The target is a putative quinol monooxygenase from Peribacillus, and the sequence used here may be just one domain of the protein. The site lies where a strand near the end of that sequence runs beside a helical surface. The binder is a 126-residue nanobody.

Target sequence: MITMHGYMKINKDHRTEFLEKVKDVIAASRAETGNISYNLYENTQEQNHFVMLEEWQDEEAIEIHGKTEHFQNFLKLAQSFLLEAPVIKRIS

Starting nanobody: EVQLVESGGGLVQPGGSLRLSCAASGRTSRLLAMAWFRQAPGQEREFVAGIDLLGGGTLYADSVRGRFTNSRDNSKNTLYLQMNSLRAEDTAVYYCAASETLYLDLRLMGLSVDYWGQGTLVTVSS

The predicted pose of the binder on its target:
Amino acid sequence: MITMHGYMKINKDHRTEFLEKVKDVIAASRAETGNISYNLYENTQEQNHFVMLEEWQDEEAIEIHGKTEHFQNFLKLAQSFLLEAPVIKRIS
Amino acid sequence: EVQLVESGGGLVQPGGSLRLSCAASGRTSRLLAMAWFRQAPGQEREFVAGIDLLGGGTLYADSVRGRFTNSRDNSKNTLYLQMNSLRAEDTAVYYCAASETLYLDLRLMGLSVDYWGQGTLVTVSS
């Protein structure tokens, strides 16, 4: 089991659209065979600062996820929502 | 751990070409980004070209765009830098870098490099 964190700082003017669009990538990511969990959290002390907490079966699952259309399309769309580039960390 | 070994440096005339290689070995499955940096004498180490190991995107410093091409061989965990139209200002020690953190703006990778190679010298001189 591998844990990944995706950090995103969202422009407040795009919050509503971000929350709508992120539902699609969450649903599609959870449908991937190698996904164990895929959950979005917000920092209660810093509004619009989000982390996606992800659990994957193995490195192959992560590689497949990175190449999916739903992930790639979300990253392209997210550039219009974000204050700065997202940061992805391998936790385990 | 991850080891990075650069090769392909040397002396070349202005307008010439070189191809650098960076072979990654060890626990490479944890890596999310790789890049080339360079350091000329008396200067700070600077980003040259990077690759997103998760999504496969590449990014180049403005000074090398159109002249340098970054690529990799997935089966061998090897990163390549094809350098064309070399200029005197490209003279530097070129370092391979790798990280378990991915900034999707790859120019920021220097903030989180986990592994550095030992470097390979490129000299562009007549």
């Amino acid at each position: 089991m591998i844990t990944m964190h995706g950090y995103m700082k969202i422009n407040k003017d795009h919050r509503t659209e971000f929350l709508e669009k992120v539902k699609d990538v969450i649903a599609a990511s959870r449908a991937e065979t190698g996904n164990i969990s895929y959950n979005l959290y917000e920092n209660t002390q810093e509004q619009n600062h989000f982390v996606m907490l992800e659990e994957w079966q193995d490195e192959e699952a992560i590689e497949i996820h990175g190449k999916t259309e739903h992930f790639q399309n979300f990253l392209k769309l997210a550039q219009s929502f974000l204050l700065e580039a997202p940061v992805i960390k391998r936790i385990s | 751990e991850v080891q990075l070994v650069e090769s392909g440096g040397g002396l070349v005339q202005p307008g010439g070409s070189l191809r650098l290689s960076c072979a990654a070995s060890g626990r490479t499955s944890r890596l999310l980004a790789m890049a080339w940096f360079r350091q000329a004498p008396g200067q700070e180490r600077e980003f040259v070209a990077g690759i997103d190991l998760l999504g496969g995107g590449t990014l180049y410093a403005d000074s090398v765009r159109g002249r340098f091409t970054n690529s990799r061989d997935n089966s061998k965990n090897t990163l390549y830098l094809q350098m064309n139209s070399l200029r005197a200002e490209d003279t530097a020690v070129y370092y391979c870098a790798a990280s378990e953190t991915l900034y999707l703006d790859l120019r920021l990778m220097g903030l989180s490099v986990d592994y550095w190679g030992q470097g390979t010298l490129v000299t562009v001189s007549s």

Residues are numbered sequentially along each chain, not by an antibody scheme. Nothing here is measured: the structures and the effects on binding are all computational predictions.

In the starting model, CDR3 runs along the target's strand, with binder E100, L102 and L104 making main-chain hydrogen bonds to target R90, I88 and P86, respectively. Between them, binder T101 rests on target K89 and binder Y103 on target V87. In CDR1, S29 hydrogen bonds to target E59 and R90, R30 lies against target R90, and L32 sits on target M4, I88, K89 and R90. From CDR2, L54 reaches target I62, G66, F71 and I88.

Each variant carries one edit to the nanobody and is compared with the parent, the best design up to that point.

## Variant 1: T101Y

T101Y is predicted to bind much worse. The parent's threonine lies against target K89, within the paired stretch of CDR3, whereas the tyrosine variant cannot be placed on the target with confidence. Threonine is compact and favors extended backbone, so a large ring may fit this stretch poorly. T101 stays.

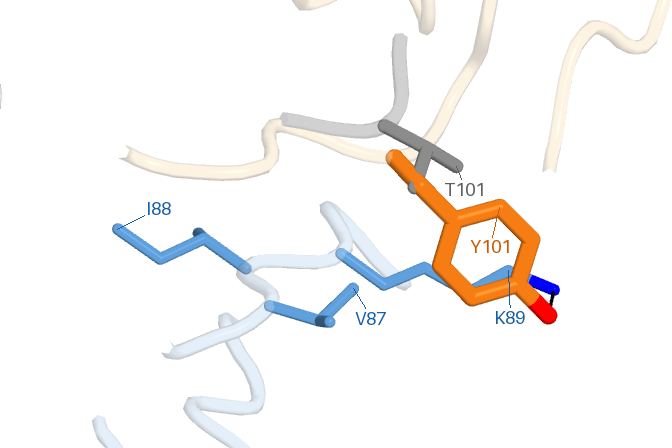
T101Y beside target V87, I88 and K89, with the old side chain in gray, the new one in orange and the target's residues in blue. Dashes in these pictures mark polar contacts in a single prediction; the description keeps to bonds found in a majority of the models.

## Variant 2: G55A

G55A, in CDR2, is predicted to bind much better. The glycine only grazes target G66 and Q72, but with alanine the backbone here hydrogen bonds to Q72. Elsewhere, binder L104 loses contact with target L75. A methyl group restricts the conformations open to the backbone and may settle the loop against the helical surface. This variant becomes the parent.

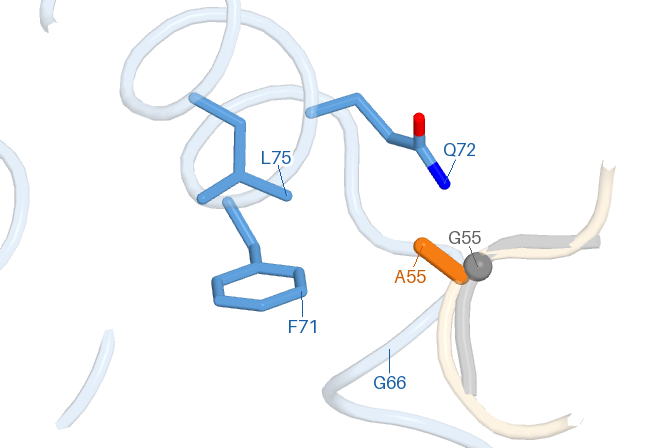
G55A with target G66, F71, Q72 and L75.

## Variant 3: A55L

A55L is predicted to be harmless, with no clear gain either. The leucine gives up the hydrogen bond to target Q72 and leans on target F71, while binder L54 comes away from target G66 and F71. In CDR1, R30 gains contact with target S92 and S29 stops packing against target E59. The gains and losses seem to cancel, and the parent keeps alanine.

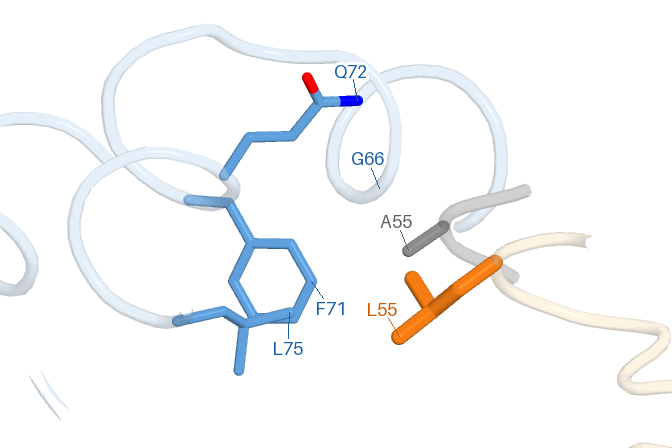
A55L with target G66, F71, Q72 and L75.

## Variant 4: Y103R

The CDR3 edit Y103R is predicted to be helpful. Both tyrosine and arginine lie against target V87, so the contacts do not explain the gain. Arginine's aliphatic stem can cover a valine while leaving its charged tip in water, which at least makes it a reasonable occupant. R103 is carried forward alongside A55.

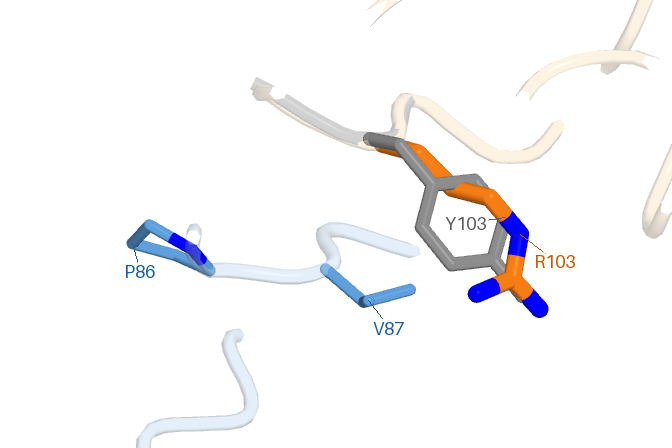
Y103R with target P86 and V87.

## Variant 5: D105Y

D105Y is predicted to be very harmful. The parent's aspartate sits just past the paired stretch of CDR3 and only brushes target A85. With tyrosine there is no reliable model of the complex. So slight a contact hardly accounts for the loss, and the aspartate may instead help shape the loop. It is retained.

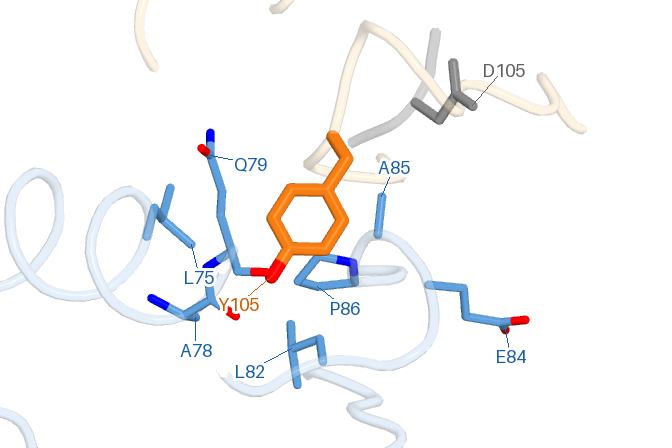
D105Y, with the variant laid onto the parent's pose, near target L75, A78, Q79, L82, E84, A85 and P86.

## Variant 6: L102F

With L102F, the nanobody is predicted to bind much worse. The leucine meets target I88 through both its side chain and main-chain hydrogen bonding, and the phenylalanine variant has no dependable docked position. Both residues are hydrophobic, so the likely difficulty is shape: a rigid ring may not fit where the backbones come together. The parent is unchanged.

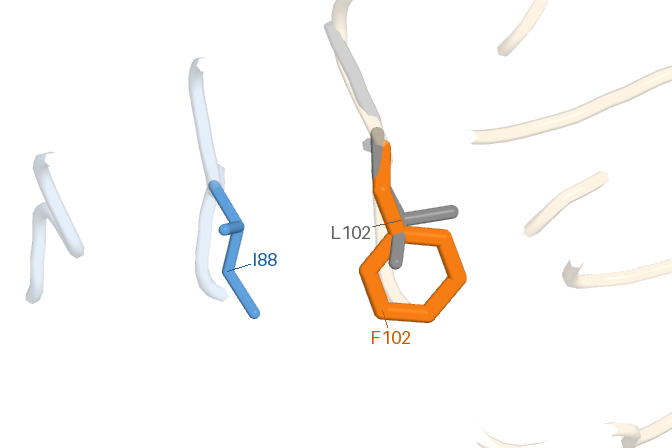
L102F with target I88.

## Variant 7: D105S

D105S is predicted to bind far worse. Aspartate's light touch on target A85 again gives way to an uncertain placement of the nanobody. Serine is small and polar, so bulk alone cannot explain both results at this position. They suggest a role for the carboxylate itself, through its charge or its hydrogen bonding within the binder, although the interface contacts cannot confirm that. D105 remains.

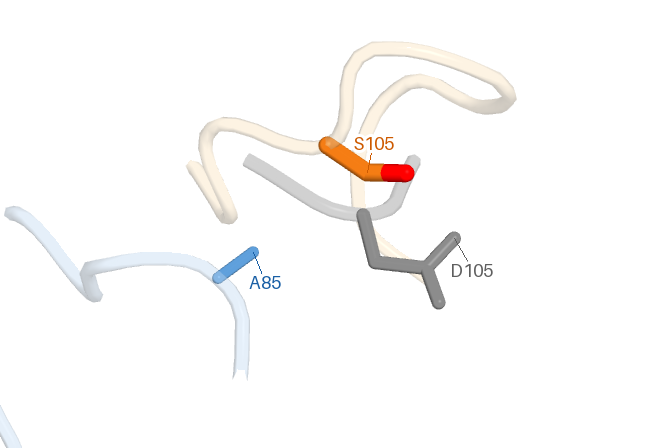
D105S with target A85.

## Variant 8: A55G

A55G, which restores the starting residue in a parent that now carries R103, is predicted to be strongly harmful. The hydrogen bond to target Q72 disappears, leaving only glancing contact with G66 and Q72, and binder L54 slips off target F71. This mirrors the forward edit and supports the idea that glycine leaves CDR2 too loose. Alanine is kept.

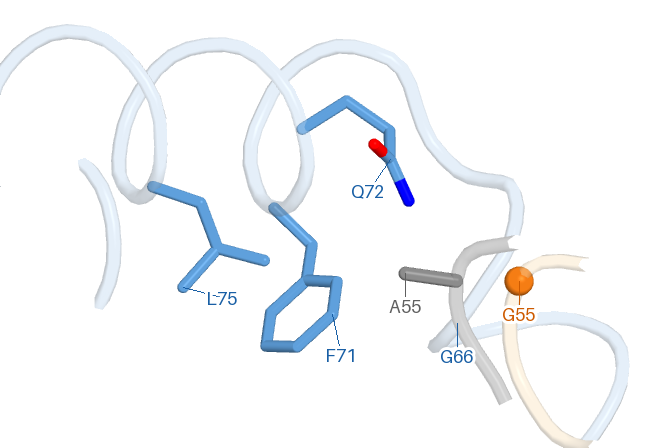
A55G with target G66, F71, Q72 and L75.

## Variant 9: L54N

The CDR2 edit L54N is predicted to bind much worse. In this parent the leucine nestles against target G66, F71 and I88, while asparagine merely skims target I62 and K67. Binder A55 also loses its bond to target Q72, and framework K76 loses a salt bridge to target E63. An amide is probably a poor match for this nonpolar patch, and the disturbance appears to spread. L54 stays.

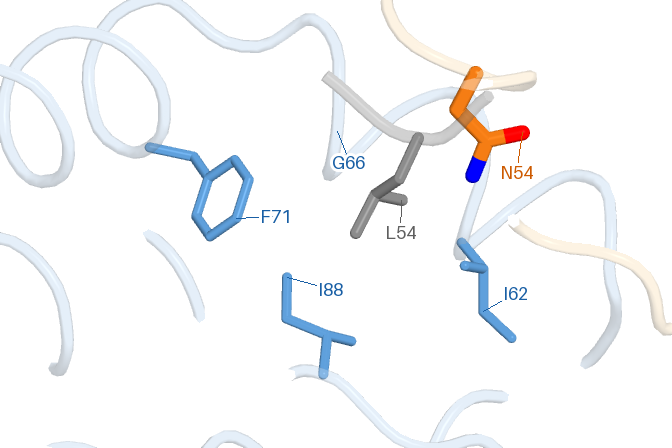
L54N with target I62, G66, F71 and I88.

## Variant 10: L104Y

L104Y, in CDR3, is predicted to bind worse. Tyrosine keeps the leucine's main-chain bond to target P86 and its packing on P86 and I88, and extends to target F71 and L75. However, binder L54 and L102 both lose contact with target I88, and binder A55 loses its bond to target Q72. The ring seems to win its new contacts by displacing its neighbors, and the edit is dropped.

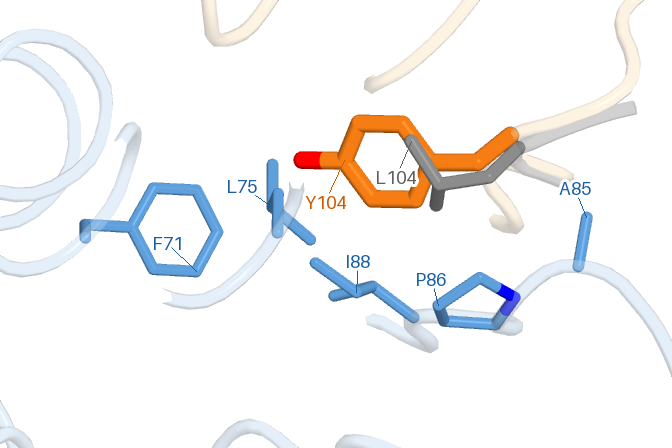
L104Y with target F71, L75, A85, P86 and I88.

## Variant 11: R30E

In CDR1, R30E is predicted to be very harmful. The parent's arginine lies against target R90, despite their like charges, and hydrogen bonds to the backbone of target S92. Glutamate looks a natural partner for R90, yet it only packs there, with no salt bridge, and the bond to S92 is gone. Arginine's reach and its ability to donate hydrogen bonds apparently outweigh the repulsion. R30 is retained.

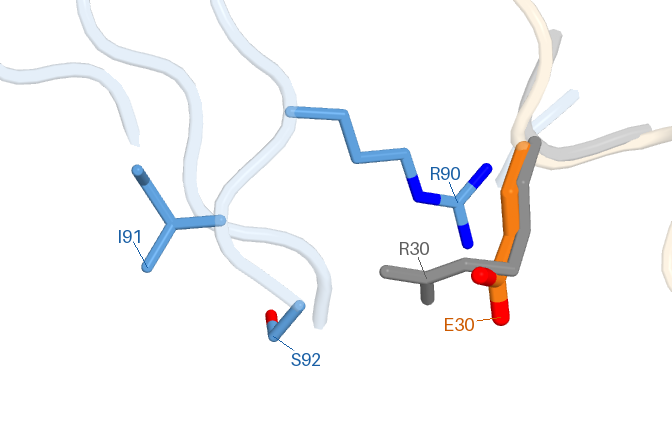
R30E with target R90, I91 and S92.

## Variant 12: L102Y

L102Y is predicted to bind far worse. Where leucine pairs with target I88 and lies against its side chain, tyrosine leaves the arrangement of the complex uncertain. Phenylalanine fared similarly, which points to the aromatic ring more than the hydroxyl as the trouble. The parent keeps L102.

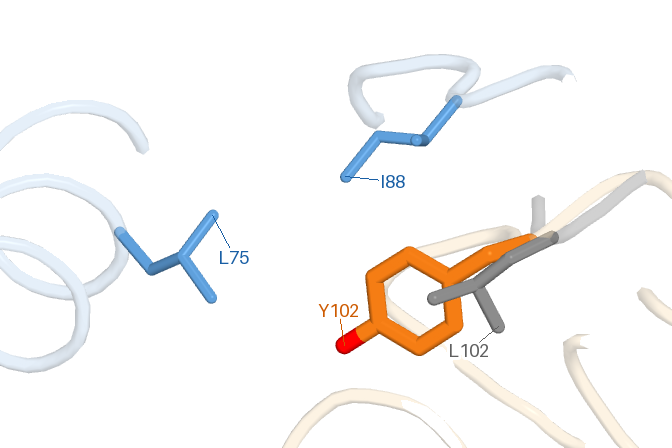
L102Y with target L75 and I88.

## Variant 13: L104V

L104V is predicted to bind better. Valine preserves the main-chain bond and the packing with target P86, and exchanges leucine's contact with target I88 for one with A85. Its beta-branched side chain favors extended backbone and, unlike tyrosine, may leave room for the other binder residues around I88. The new parent carries A55, R103 and V104.

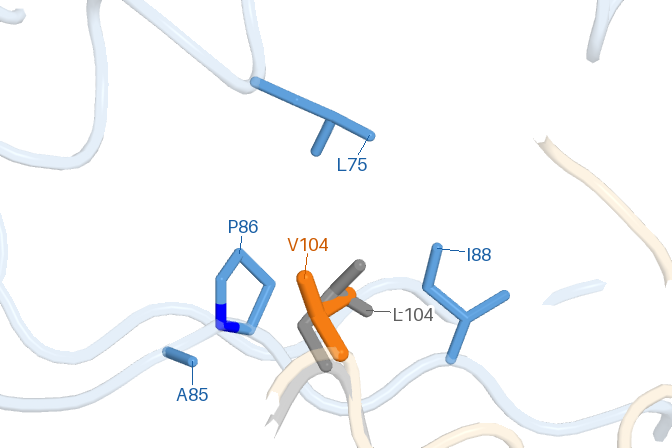
L104V with target L75, A85, P86 and I88.

## Variant 14: L54E

L54E is predicted to be severely harmful. The parent's leucine covers target I62, G66, F71 and I88, and with glutamate no convincing complex emerges. Burying a carboxylate on this patch would strip away its water without supplying a countercharge, a likely cost consistent with the asparagine result. Leucine is kept.

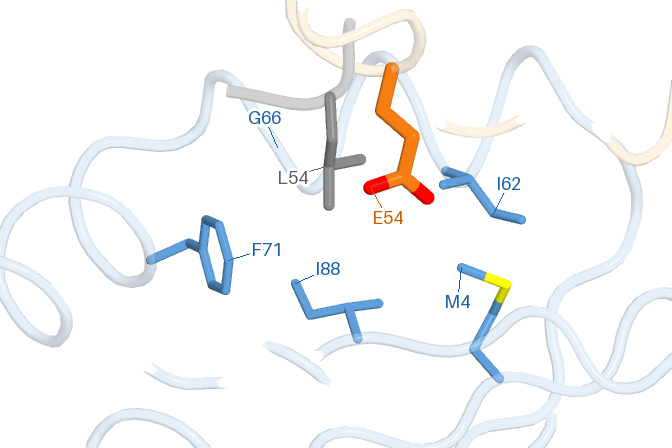
L54E with target M4, I62, G66, F71 and I88.

## Variant 15: V104P

V104P is predicted to bind much worse. Proline still touches target P86, but it loses valine's main-chain bond to that residue and the contact with target A85. Proline has no amide hydrogen to donate and constrains the backbone, so it probably frays this end of the strand pairing. V104 stays.

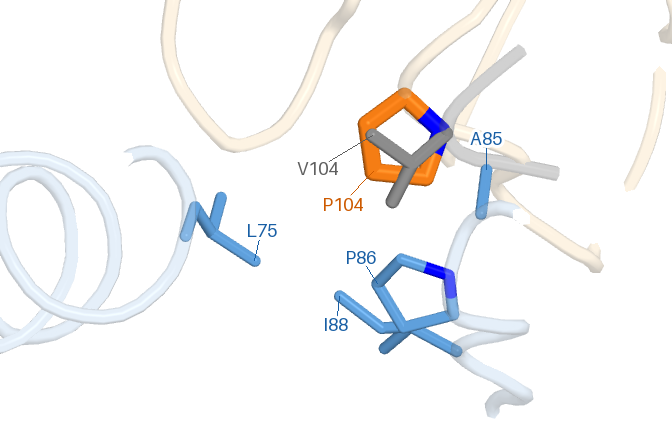
V104P with target L75, A85, P86 and I88.

## Variant 16: L54V

The edit L54V is predicted to bind far worse. Of leucine's contacts with target I62, G66, F71 and I88, valine retains only F71. It is nonpolar but shorter, and presumably cannot span the patch. Taken with asparagine and glutamate, this suggests that the position needs both hydrophobicity and reach. The parent is unchanged.

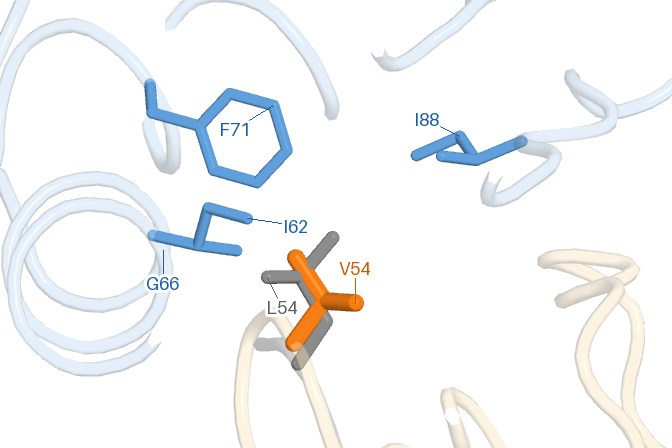
L54V with target I62, G66, F71 and I88.

## Variant 17: R103K

R103K is predicted to be strongly harmful. Lysine rests on target V87 just as arginine does, so the contacts again offer no explanation. Positive charge alone is evidently insufficient. Arginine and the original tyrosine both have a flat group that lysine lacks, but whether that matters is conjecture. R103 remains.

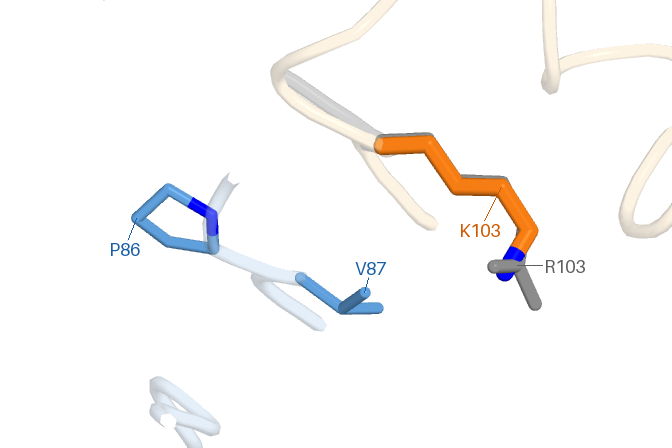
R103K with target P86 and V87.

## Variant 18: A55S

A55S is predicted to bind much worse. Alanine's backbone bond to target Q72 is lost, serine makes no consistent contact with the target, and binder L54 lifts off target G66 and F71. Since the bulkier leucine is tolerated here even without that bond, the hydroxyl's polarity is a likelier cause than its size. Alanine is retained.

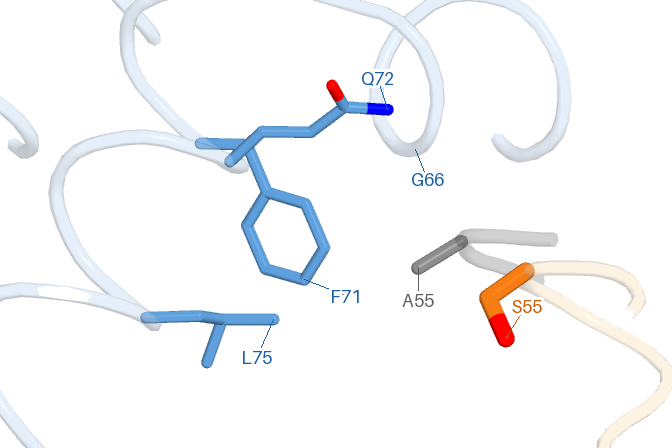
A55S with target G66, F71, Q72 and L75.

## The final design

The best design combines G55A, Y103R and L104V. It is predicted to bind much better than the starting nanobody, and its interface is modelled with confidence.

Final nanobody: EVQLVESGGGLVQPGGSLRLSCAASGRTSRLLAMAWFRQAPGQEREFVAGIDLLAGGTLYADSVRGRFTNSRDNSKNTLYLQMNSLRAEDTAVYYCAASETLRVDLRLMGLSVDYWGQGTLVTVSS

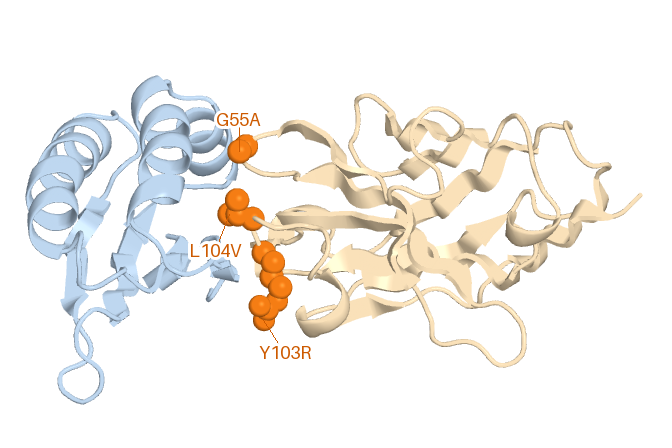
The whole final complex, with the target in pale blue, the binder in pale orange and the side chains that differ from the start as orange spheres.

## What this target wants

The predictions favor a CDR3 that pairs with the target's strand, with binder positions 100, 102 and 104 making main-chain bonds to target R90, I88 and P86. Along it they prefer threonine to tyrosine at 101, leucine to aromatics at 102, and a compact valine at 104, where tyrosine appears to crowd its neighbors and proline removes a bond. They also favor arginine at 103 and aspartate at 105, for reasons the contacts leave open.

On the helical side, the models favor leucine at binder 54, long and nonpolar enough to cover target I62, G66, F71 and I88. Next to it they favor a nonpolar residue at 55, where alanine suffices and leucine does about as well. In CDR1, arginine at 30 is preferred to glutamate and reaches the backbone of target S92. Binder S29, L32 and E100 remain in the interface but are never varied, so their preferences are unknown.

The changes to avoid, by these predictions, are aromatic rings at 101, 102 and 104, proline at 104, polar or shortened side chains at 54, and glycine or serine at 55. Lysine is a poor stand-in for R103, and D105 should not be treated as free to change just because it makes so little contact with the target.